The target is a bacterial nucleotide-binding domain-containing protein.

Target sequence: MDNEALPLNESLFYIQRSLHKNSNEIGISLNSLSHHQKPKWEISSIAKTDVGIKADYSWHGFRFKQIKSGEALNKKGKLRFEVNALTLNIKDYDIYWQITNTGYEAINANCLRGDFYNSKLEQGKRIRTEETCYAGRHYVEAYLVKNGICYGKSKPFEVNIIDGLTFEWFNTKKLGG

Starting minibinder sequence: MLTIEERLKEHRRIMTELKEIAGENPENFDDETYSLFLAAVAFYQNLFEKNGLDFDKLFWEVWR

Modelled complex:
């Protein structure tokens, strides 16, 4: 007995909602991860926490789209991260990135990381570029450092690289009719 | 439950319709439609690659 296929727009919204629902699993605390390294800088007692991360995503070289923390992303993409801050003049600081990956794919590839990285200068902006290679929930943190002391630190930005959809109910829906 | 062959036909229909809306280039989508396009790509890439199919080939068969 055939169900009528959903129209295109409904099909696309069904897909998007399914990706979002499956990507909202509860994450784990970064401080509980043994490979999440301690910063090598003293954190100032007056360090600002209103440091934000702007993230943009491109799949297969198509145009970049700004993404939100936790948004479901596909492999074979590129990410660009940039700091924004309201209270600090970011040009007065070095910007370091901590990138902490998780998930069985990174473990199996012996590529589990929690390390610190420099920014690269791209058209006058300090950017960190990453590729979406391993499924899992990965975390990006930004540190604003001057003279060995951190004066600003972002909340973690969650990069959610999906590995298959959990869509047993969805698997009975016909799409694109 | 849909078969892989049914999902392949569905994928071609959806991507052909999207290609018509985009005037053959995903760069032409407005931001909302572009986000839906990326979601459709993510869905079919995961589905097909879990079944041993080369999604890049299937995608470019439509979008070339």
């Amino acid at each position: 007995m055939d169900n009528e296929a959903l129209p295109l727009n409904e099909s696309l919204f069904y897909i998007q909602r399914s990706l979002h629902k499956n990507s909202n699993e509860i994450g784990i605390s970064l401080n509980s991860l043994s490979h999440h390294q301690k910063p090598k800088w003293e954190i100032s007692s007056i360090a600002k926490t209103d440091v934000g991360i702007k993230a943009d995503y491109s799949w297969h070289g198509f145009r970049f789209k700004q993404i939100k923390s936790g948004e479901a992303l596909n492999k074979k993409g590129k990410l660009r991260f940039e700091v924004n801050a309201l209270t600090l003049n970011i040009k007065d600081y070095d910007i370091y990135w901590q990138i902490t990956n998780t998930g069985y794919e990174a473990i199996n590839a012996n590529c589990l990381r929690g390390d610190f990285y420099n920014s690269k200068l791209e058209q006058g902006k300090r950017i960190r570029t990453e590729e979406t290679c391993y499924a899992g929930r990965h975390y990006v943190e930004a540190y604003l450092v001057k003279n060995g002391i951190c004066y600003g630190k972002s909340k973690p930005f969650e990069v959610n690289i999906i590995d298959g959809l959990t869509f047993e109910w969805f698997n009975t829906k016909k799409l694109g009719g | 439950m849909l078969t892989i062959e049914e999902r392949l036909k569905e994928h071609r229909r959806i991507m052909t319709e999207l290609k018509e809306i985009a005037g053959e280039n995903p760069e032409n989508f407005d931001d909302e439609t572009y986000s839906l396009f990326l979601a459709a790509v993510a869905f079919y890439q995961n589905l097909f690659e879990k079944n041993g199919l080369d999604f890049d080939k299937l995608f470019w068969e439509v979008w070339r």

All structures and outcomes described here are computed predictions, not experimental measurements.

## Design 1: Phe43Ile

Phe43, in the binder's second helix, rests against a hydrophobic cluster of target residues: Ile15, Leu165, Phe167 and Phe170. Replacing it with isoleucine is predicted to be damaging, so the starting sequence remains the parent, the best design so far. The variant cannot be placed reliably on the target. A shorter, branched side chain probably fails to span the surface that the ring covers.

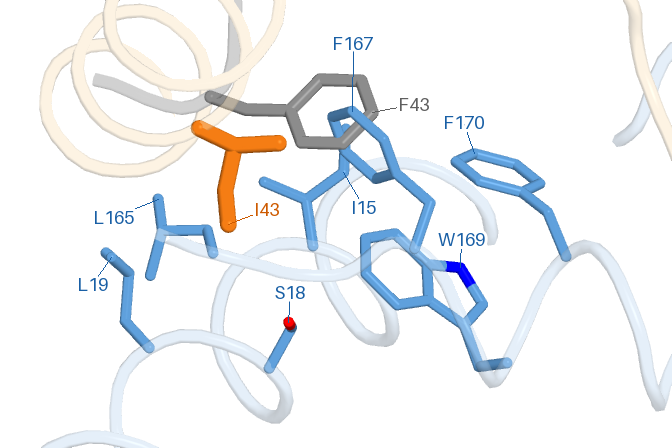
Phe43Ile, with the old side chain in gray, the new one in orange, and target residues including Ile15, Leu165, Phe167 and Phe170 in blue. In every panel, a dashed line is a polar contact in that particular model; the description keeps to bonds found in a majority of the models.

## Design 2: Ser35Trp/Glu49Trp

Two helix 2 residues become tryptophan: Ser35, which lies against target Lys65, and Glu49, which forms a salt bridge with target Lys76. The predicted effect is strongly negative, and neither substitution is kept. No dependable binding mode emerges. Crowding and the loss of a charge pair are both plausible causes, but their shares cannot be separated.

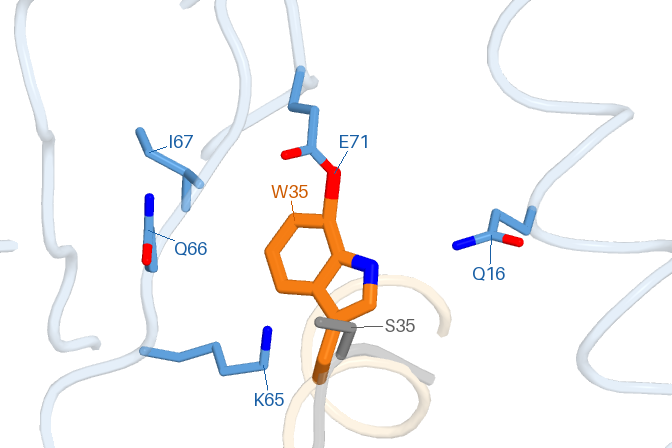
Ser35Trp with target Gln16, Lys65, Gln66, Ile67 and Glu71.

## Design 3: Asp30Tyr

Tyrosine replaces Asp30, a binder loop residue that only grazes target Arg63. The design comes out behind in the prediction and is dropped. Its placement is uncertain, and so slight an original contact does not explain the result. Aspartate may help shape the turn into helix 2.

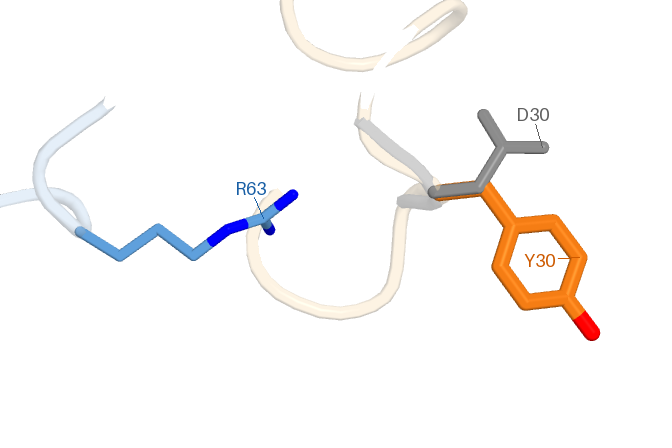
Asp30Tyr beside target Arg63.

## Design 4: Glu27Asn

In the same loop, Glu27 sits against target Phe62 and Arg63 and makes backbone hydrogen bonds with the latter. Asparagine here is predicted to be advantageous, and this design becomes the parent.

Asn27 keeps the same contacts, so the gain has no clear local explanation. Elsewhere, binder Ile14, Leu18 and Phe43 pick up target Ser11, Leu8 and Ser18, respectively, while the binder's N-terminal end gives up some contacts with target Lys173 to Leu175. The binder may be seated a little differently.

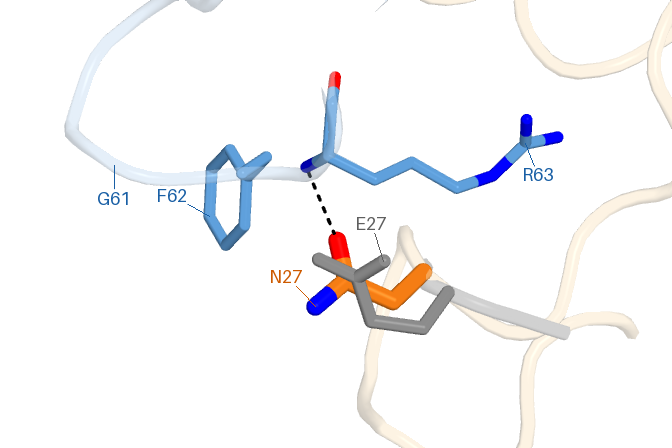
Glu27Asn with target Gly61, Phe62 and Arg63.

## Design 5: Phe29Leu

Binder loop residue Phe29, whose backbone hydrogen-bonds to target Arg63, becomes leucine. The predicted effect is positive, and Phe29Leu joins Glu27Asn in the parent. The backbone bond persists, while binder Phe43 loses target Ser18 and binder Asp56 loses its hydrogen bond to target His60. These changes do not account for the improvement; leucine may simply fit the binder's own loop better.

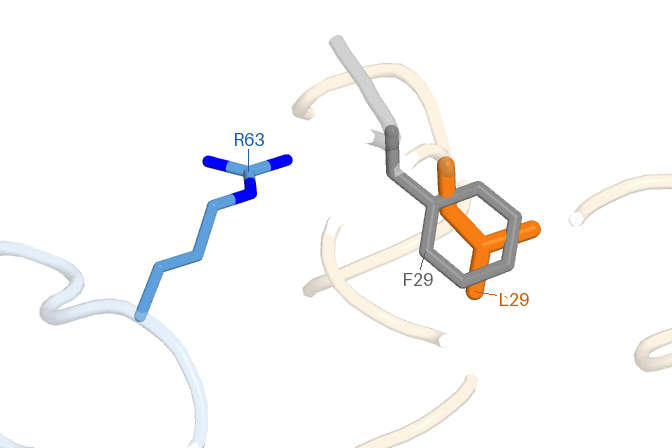
Phe29Leu next to target Arg63.

## Design 6: Val41Phe

Val41 in binder helix 2 meets target Trp59. With phenylalanine in its place, the design falls far behind the parent in the prediction and is set aside. The complex has no trustworthy arrangement, which suggests that the space beside the target tryptophan is too tight for a ring.

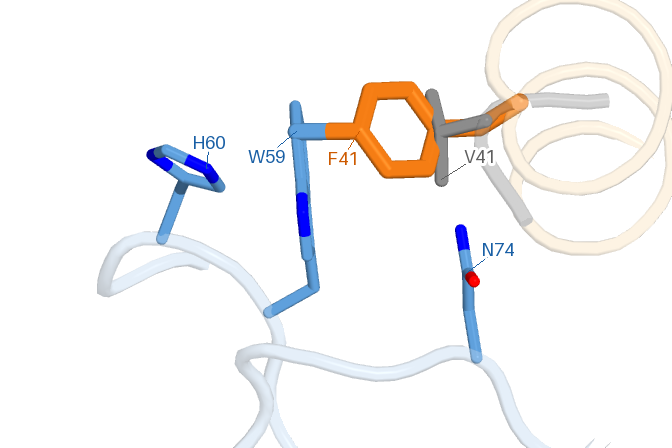
Val41Phe with target Trp59, His60 and Asn74.

## Design 7: Arg7Glu

This substitution reverses the charge of Arg7, a helix 1 residue that leans on target Phe170 in the parent. It is predicted to be damaging, so arginine stays. Glu7 makes no lasting contact with the target. The added negative charge may be unfavorable in a stretch of the binder already rich in glutamate.

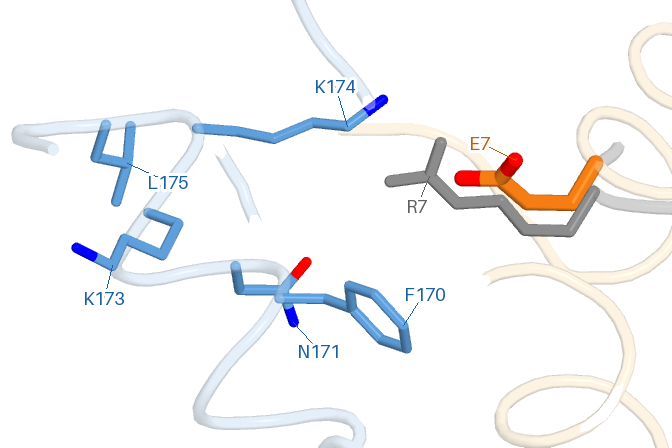
Arg7Glu with target Phe170, Asn171, Lys173, Lys174 and Leu175.

## Design 8: Asn27Asp

Aspartate replaces binder Asn27, which contacts target Phe62 and Arg63. The change is predicted to be tolerated, with no clear gain, and the parent keeps asparagine. Asp27 makes the same contacts. Binder Asp56 regains its hydrogen bond to target His60, while binder Asn46 loses one to target Gly164. Since asparagine beats glutamate and aspartate matches asparagine, length seems to matter more here than charge.

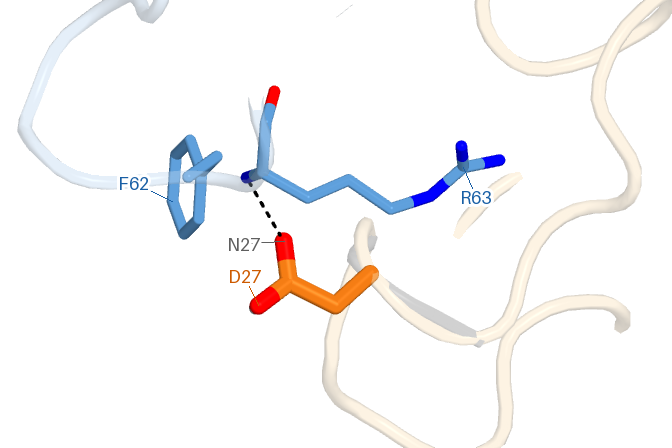
Asn27Asp beside target Phe62 and Arg63.

## Design 9: Leu36Ile

Leu36 in binder helix 2 lies across target Leu12, Phe13 and Gln16. Exchanging it for its isomer isoleucine has a strongly negative predicted effect, and leucine is retained.

Of those target residues, Ile36 reaches only Leu12. Binder Ala39 gains target Leu19, but binder Met1, Ile14 and Leu18 lose target Asn171, Ser11 and Leu8, respectively. Branching next to the backbone probably shortens the side chain's reach and disturbs how the helices meet.

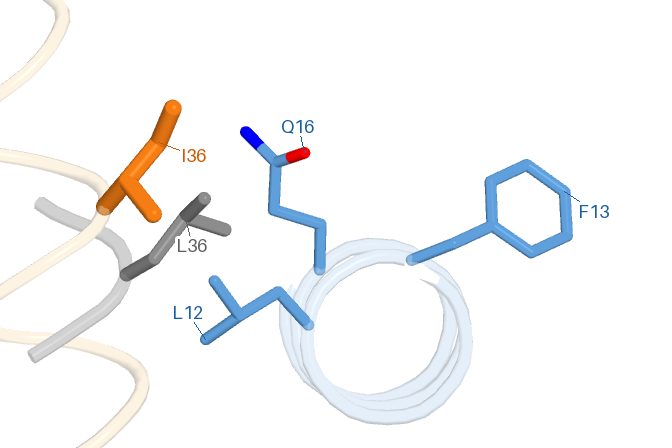
Leu36Ile with target Leu12, Phe13 and Gln16.

## Design 10: Leu2Lys

Near the binder's N-terminus, Leu2 touches target Lys174. Lysine at this position is predicted to be severely damaging and is not carried forward. Lys2 lies against target Asn3 instead and hydrogen-bonds to its backbone. Binder Glu49 and Asp56 gain polar contacts with target Lys76 and His60, but binder Met1 and Leu18 part from target Asn171 and Leu12. The new polar contacts apparently do not make up for the lost packing.

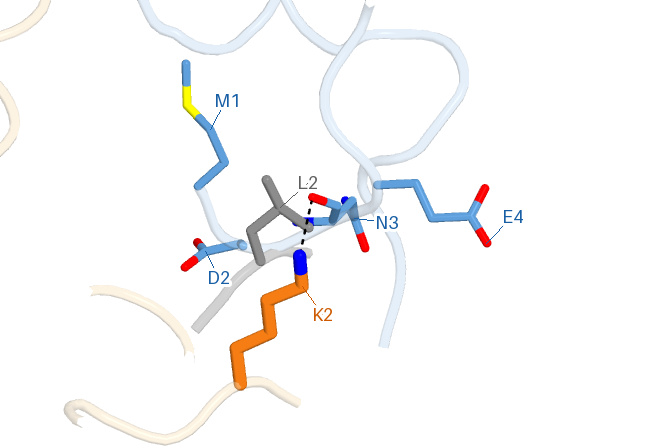
Leu2Lys, with the old binder laid onto the new pose, near target Met1, Asp2, Asn3 and Glu4.

## Design 11: Pro26Trp

Tryptophan replaces Pro26, a binder loop residue nestled against target Phe62. The variant comes out far behind in the prediction, leaving the parent unchanged. No reliable complex is obtained. Proline's compact ring and restricted backbone may hold the loop in a shape that tryptophan cannot maintain.

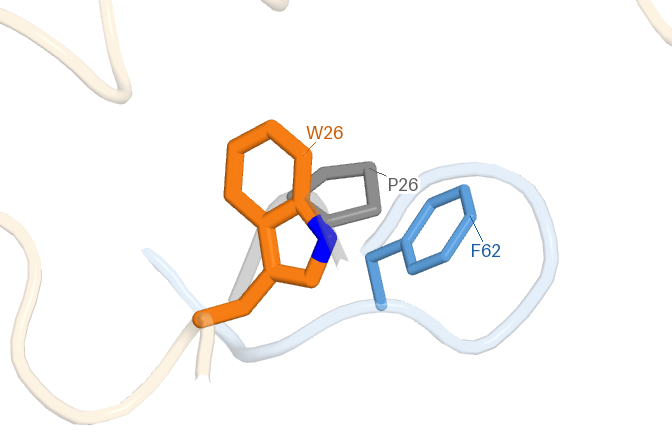
Pro26Trp, laid onto the parent's pose, beside target Phe62.

## Design 12: Asn27Glu/Gln45Ala

Binder Asn27, next to target Phe62 and Arg63, returns to glutamate, and alanine replaces helix 2 residue Gln45, which touches and hydrogen-bonds to target Asn74. Together they are predicted to be highly damaging, and both are discarded.

Glu27 keeps its packing but lacks the hydrogen bond to the backbone of target Arg63, and Ala45 scarcely reaches target Asn74. Design 4 suggests that the reversion carries some of the cost, but the contribution of Gln45Ala is not isolated.

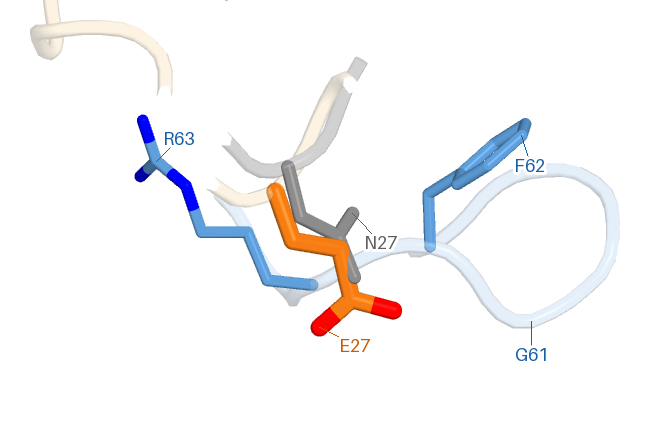
Asn27Glu with target Gly61, Phe62 and Arg63.

## Design 13: Arg7Met

Binder Arg7, in contact with target Phe170, now becomes uncharged methionine. The predicted effect is neutral, and the parent stands. Met7 has no persistent target contact, while binder Asp56 regains its bond to target His60. Losing the arginine's contact thus seems to cost little, which points to glutamate itself as the likely problem in design 7.

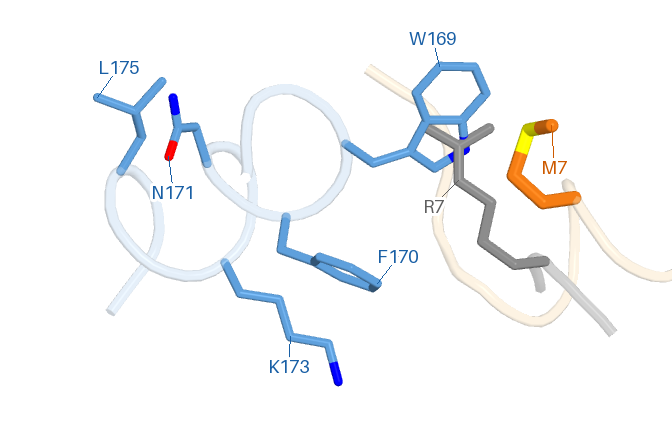
Arg7Met with target Trp169, Phe170, Asn171, Lys173 and Leu175.

## Design 14: Leu2Phe/Phe59Met

Phenylalanine replaces binder Leu2, beside target Lys174, and methionine replaces Phe59, which reaches from binder helix 3 to target Trp59 and Phe62. The prediction puts this pair far behind the parent, so neither is kept. The bound position is uncertain. Loss of aromatic packing is a plausible cause, but position 2 is also sensitive in design 10, and either substitution could be responsible.

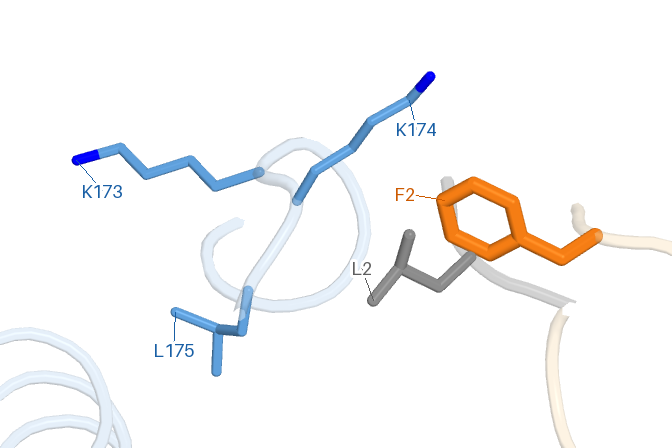
Leu2Phe, laid onto the parent's pose, with target Lys173, Lys174 and Leu175.

## Design 15: Val41Thr/Ala42Val

Two neighbors in binder helix 2 change: Val41, against target Trp59, becomes threonine, and Ala42, against target Asn74, becomes valine. The design comes out ahead in the prediction and is the new parent.

Thr41 still meets target Trp59 and adds hydrogen bonds to target Asn74. Val42 fits among target Leu19, Ala72, Leu73, Asn74 and Ile162. Binder Ala40, Phe43 and Asp56 gain target Ile15, Trp169 and His60, respectively, although binder Ala39 leaves target Gln16 and binder Gln45 no longer hydrogen-bonds to target Asn74. Threonine offers a hydroxyl at about valine's size, and Val42 appears to fill a hollow that alanine leaves open. Either or both could explain the gain.

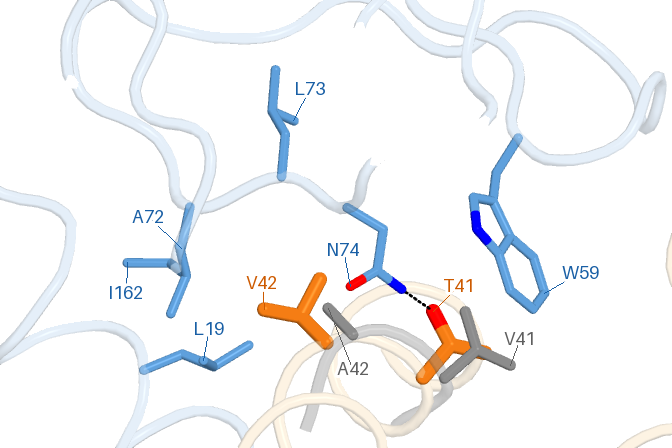
Val41Thr/Ala42Val with target Leu19, Trp59, Ala72, Leu73, Asn74 and Ile162.

## Design 16: Leu18Arg

Arginine replaces Leu18, which sits in binder helix 1 against target Leu8 and Leu12. The predicted effect is strongly negative, and the parent is retained. Arg18 only brushes those leucines. Binder Phe43 trades target Trp169 for Phe170 and binder Gln45 recovers its bond to target Asn74, but binder Ile14 and Ala40 lose target Ser11 and Ile15. A charged group is probably a poor match for this nonpolar patch.

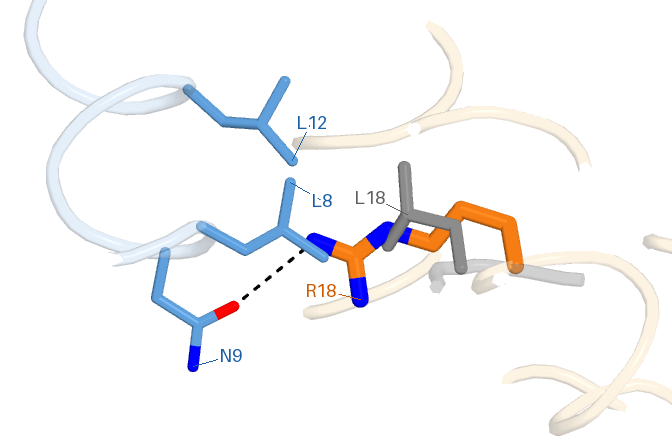
Leu18Arg with target Leu8, Asn9 and Leu12.

## The best design and what the target favors

Design 15 is the best overall. It carries Glu27Asn/Phe29Leu/Val41Thr/Ala42Val, comes out far ahead of the start in the prediction, and has a confidently modelled interface.

Final sequence: MLTIEERLKEHRRIMTELKEIAGENPNNLDDETYSLFLAATVFYQNLFEKNGLDFDKLFWEVWR

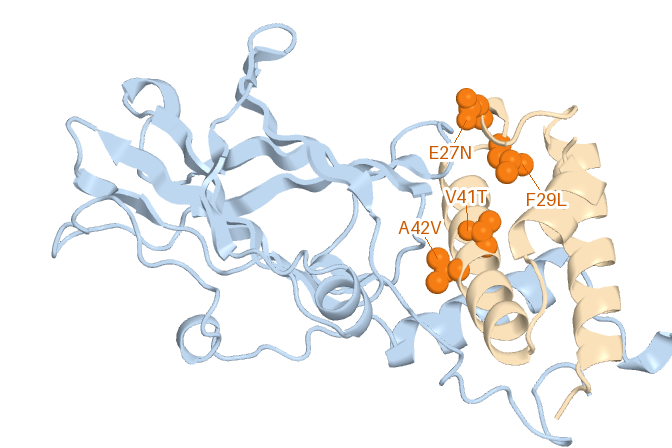
The final complex, with the target in pale blue, the binder in pale orange, and side chains that differ from the start as orange spheres.

The predictions favor a closely fitted helix 2. Leucine at binder position 36 covers target Leu12 and Gln16, and phenylalanine at 43 meets target Ile15, Phe167 and Trp169. Between them, the preferred pair is a small polar residue at 41, beside target Trp59 and Asn74, and a compact hydrophobic one at 42, reaching target Leu19 and Ile162. Helix 1 contributes a nonpolar side chain at 18 against target Leu8 and Leu12.

Around target Phe62 and Arg63, the favored binder loop has proline at 26, a short asparagine or aspartate at 27, leucine at 29 and aspartate at 30, with much of its hold coming from backbone hydrogen bonds. Binder Asp31 and Asp56 pair with target Arg63 and Lys76, and binder Tyr34, Phe59 and Trp60 surround target Phe62, though none of these is tested alone.

The predictions argue against bulky aromatics at binder positions 26, 30 and 41, isoleucine at 36 or 43, positive charge at 2 or 18, and negative charge at 7. Ser35Trp/Glu49Trp, Asn27Glu/Gln45Ala and Leu2Phe/Phe59Met are disfavored as pairs. On this surface, modest changes that preserve the existing packing fare best in the predictions.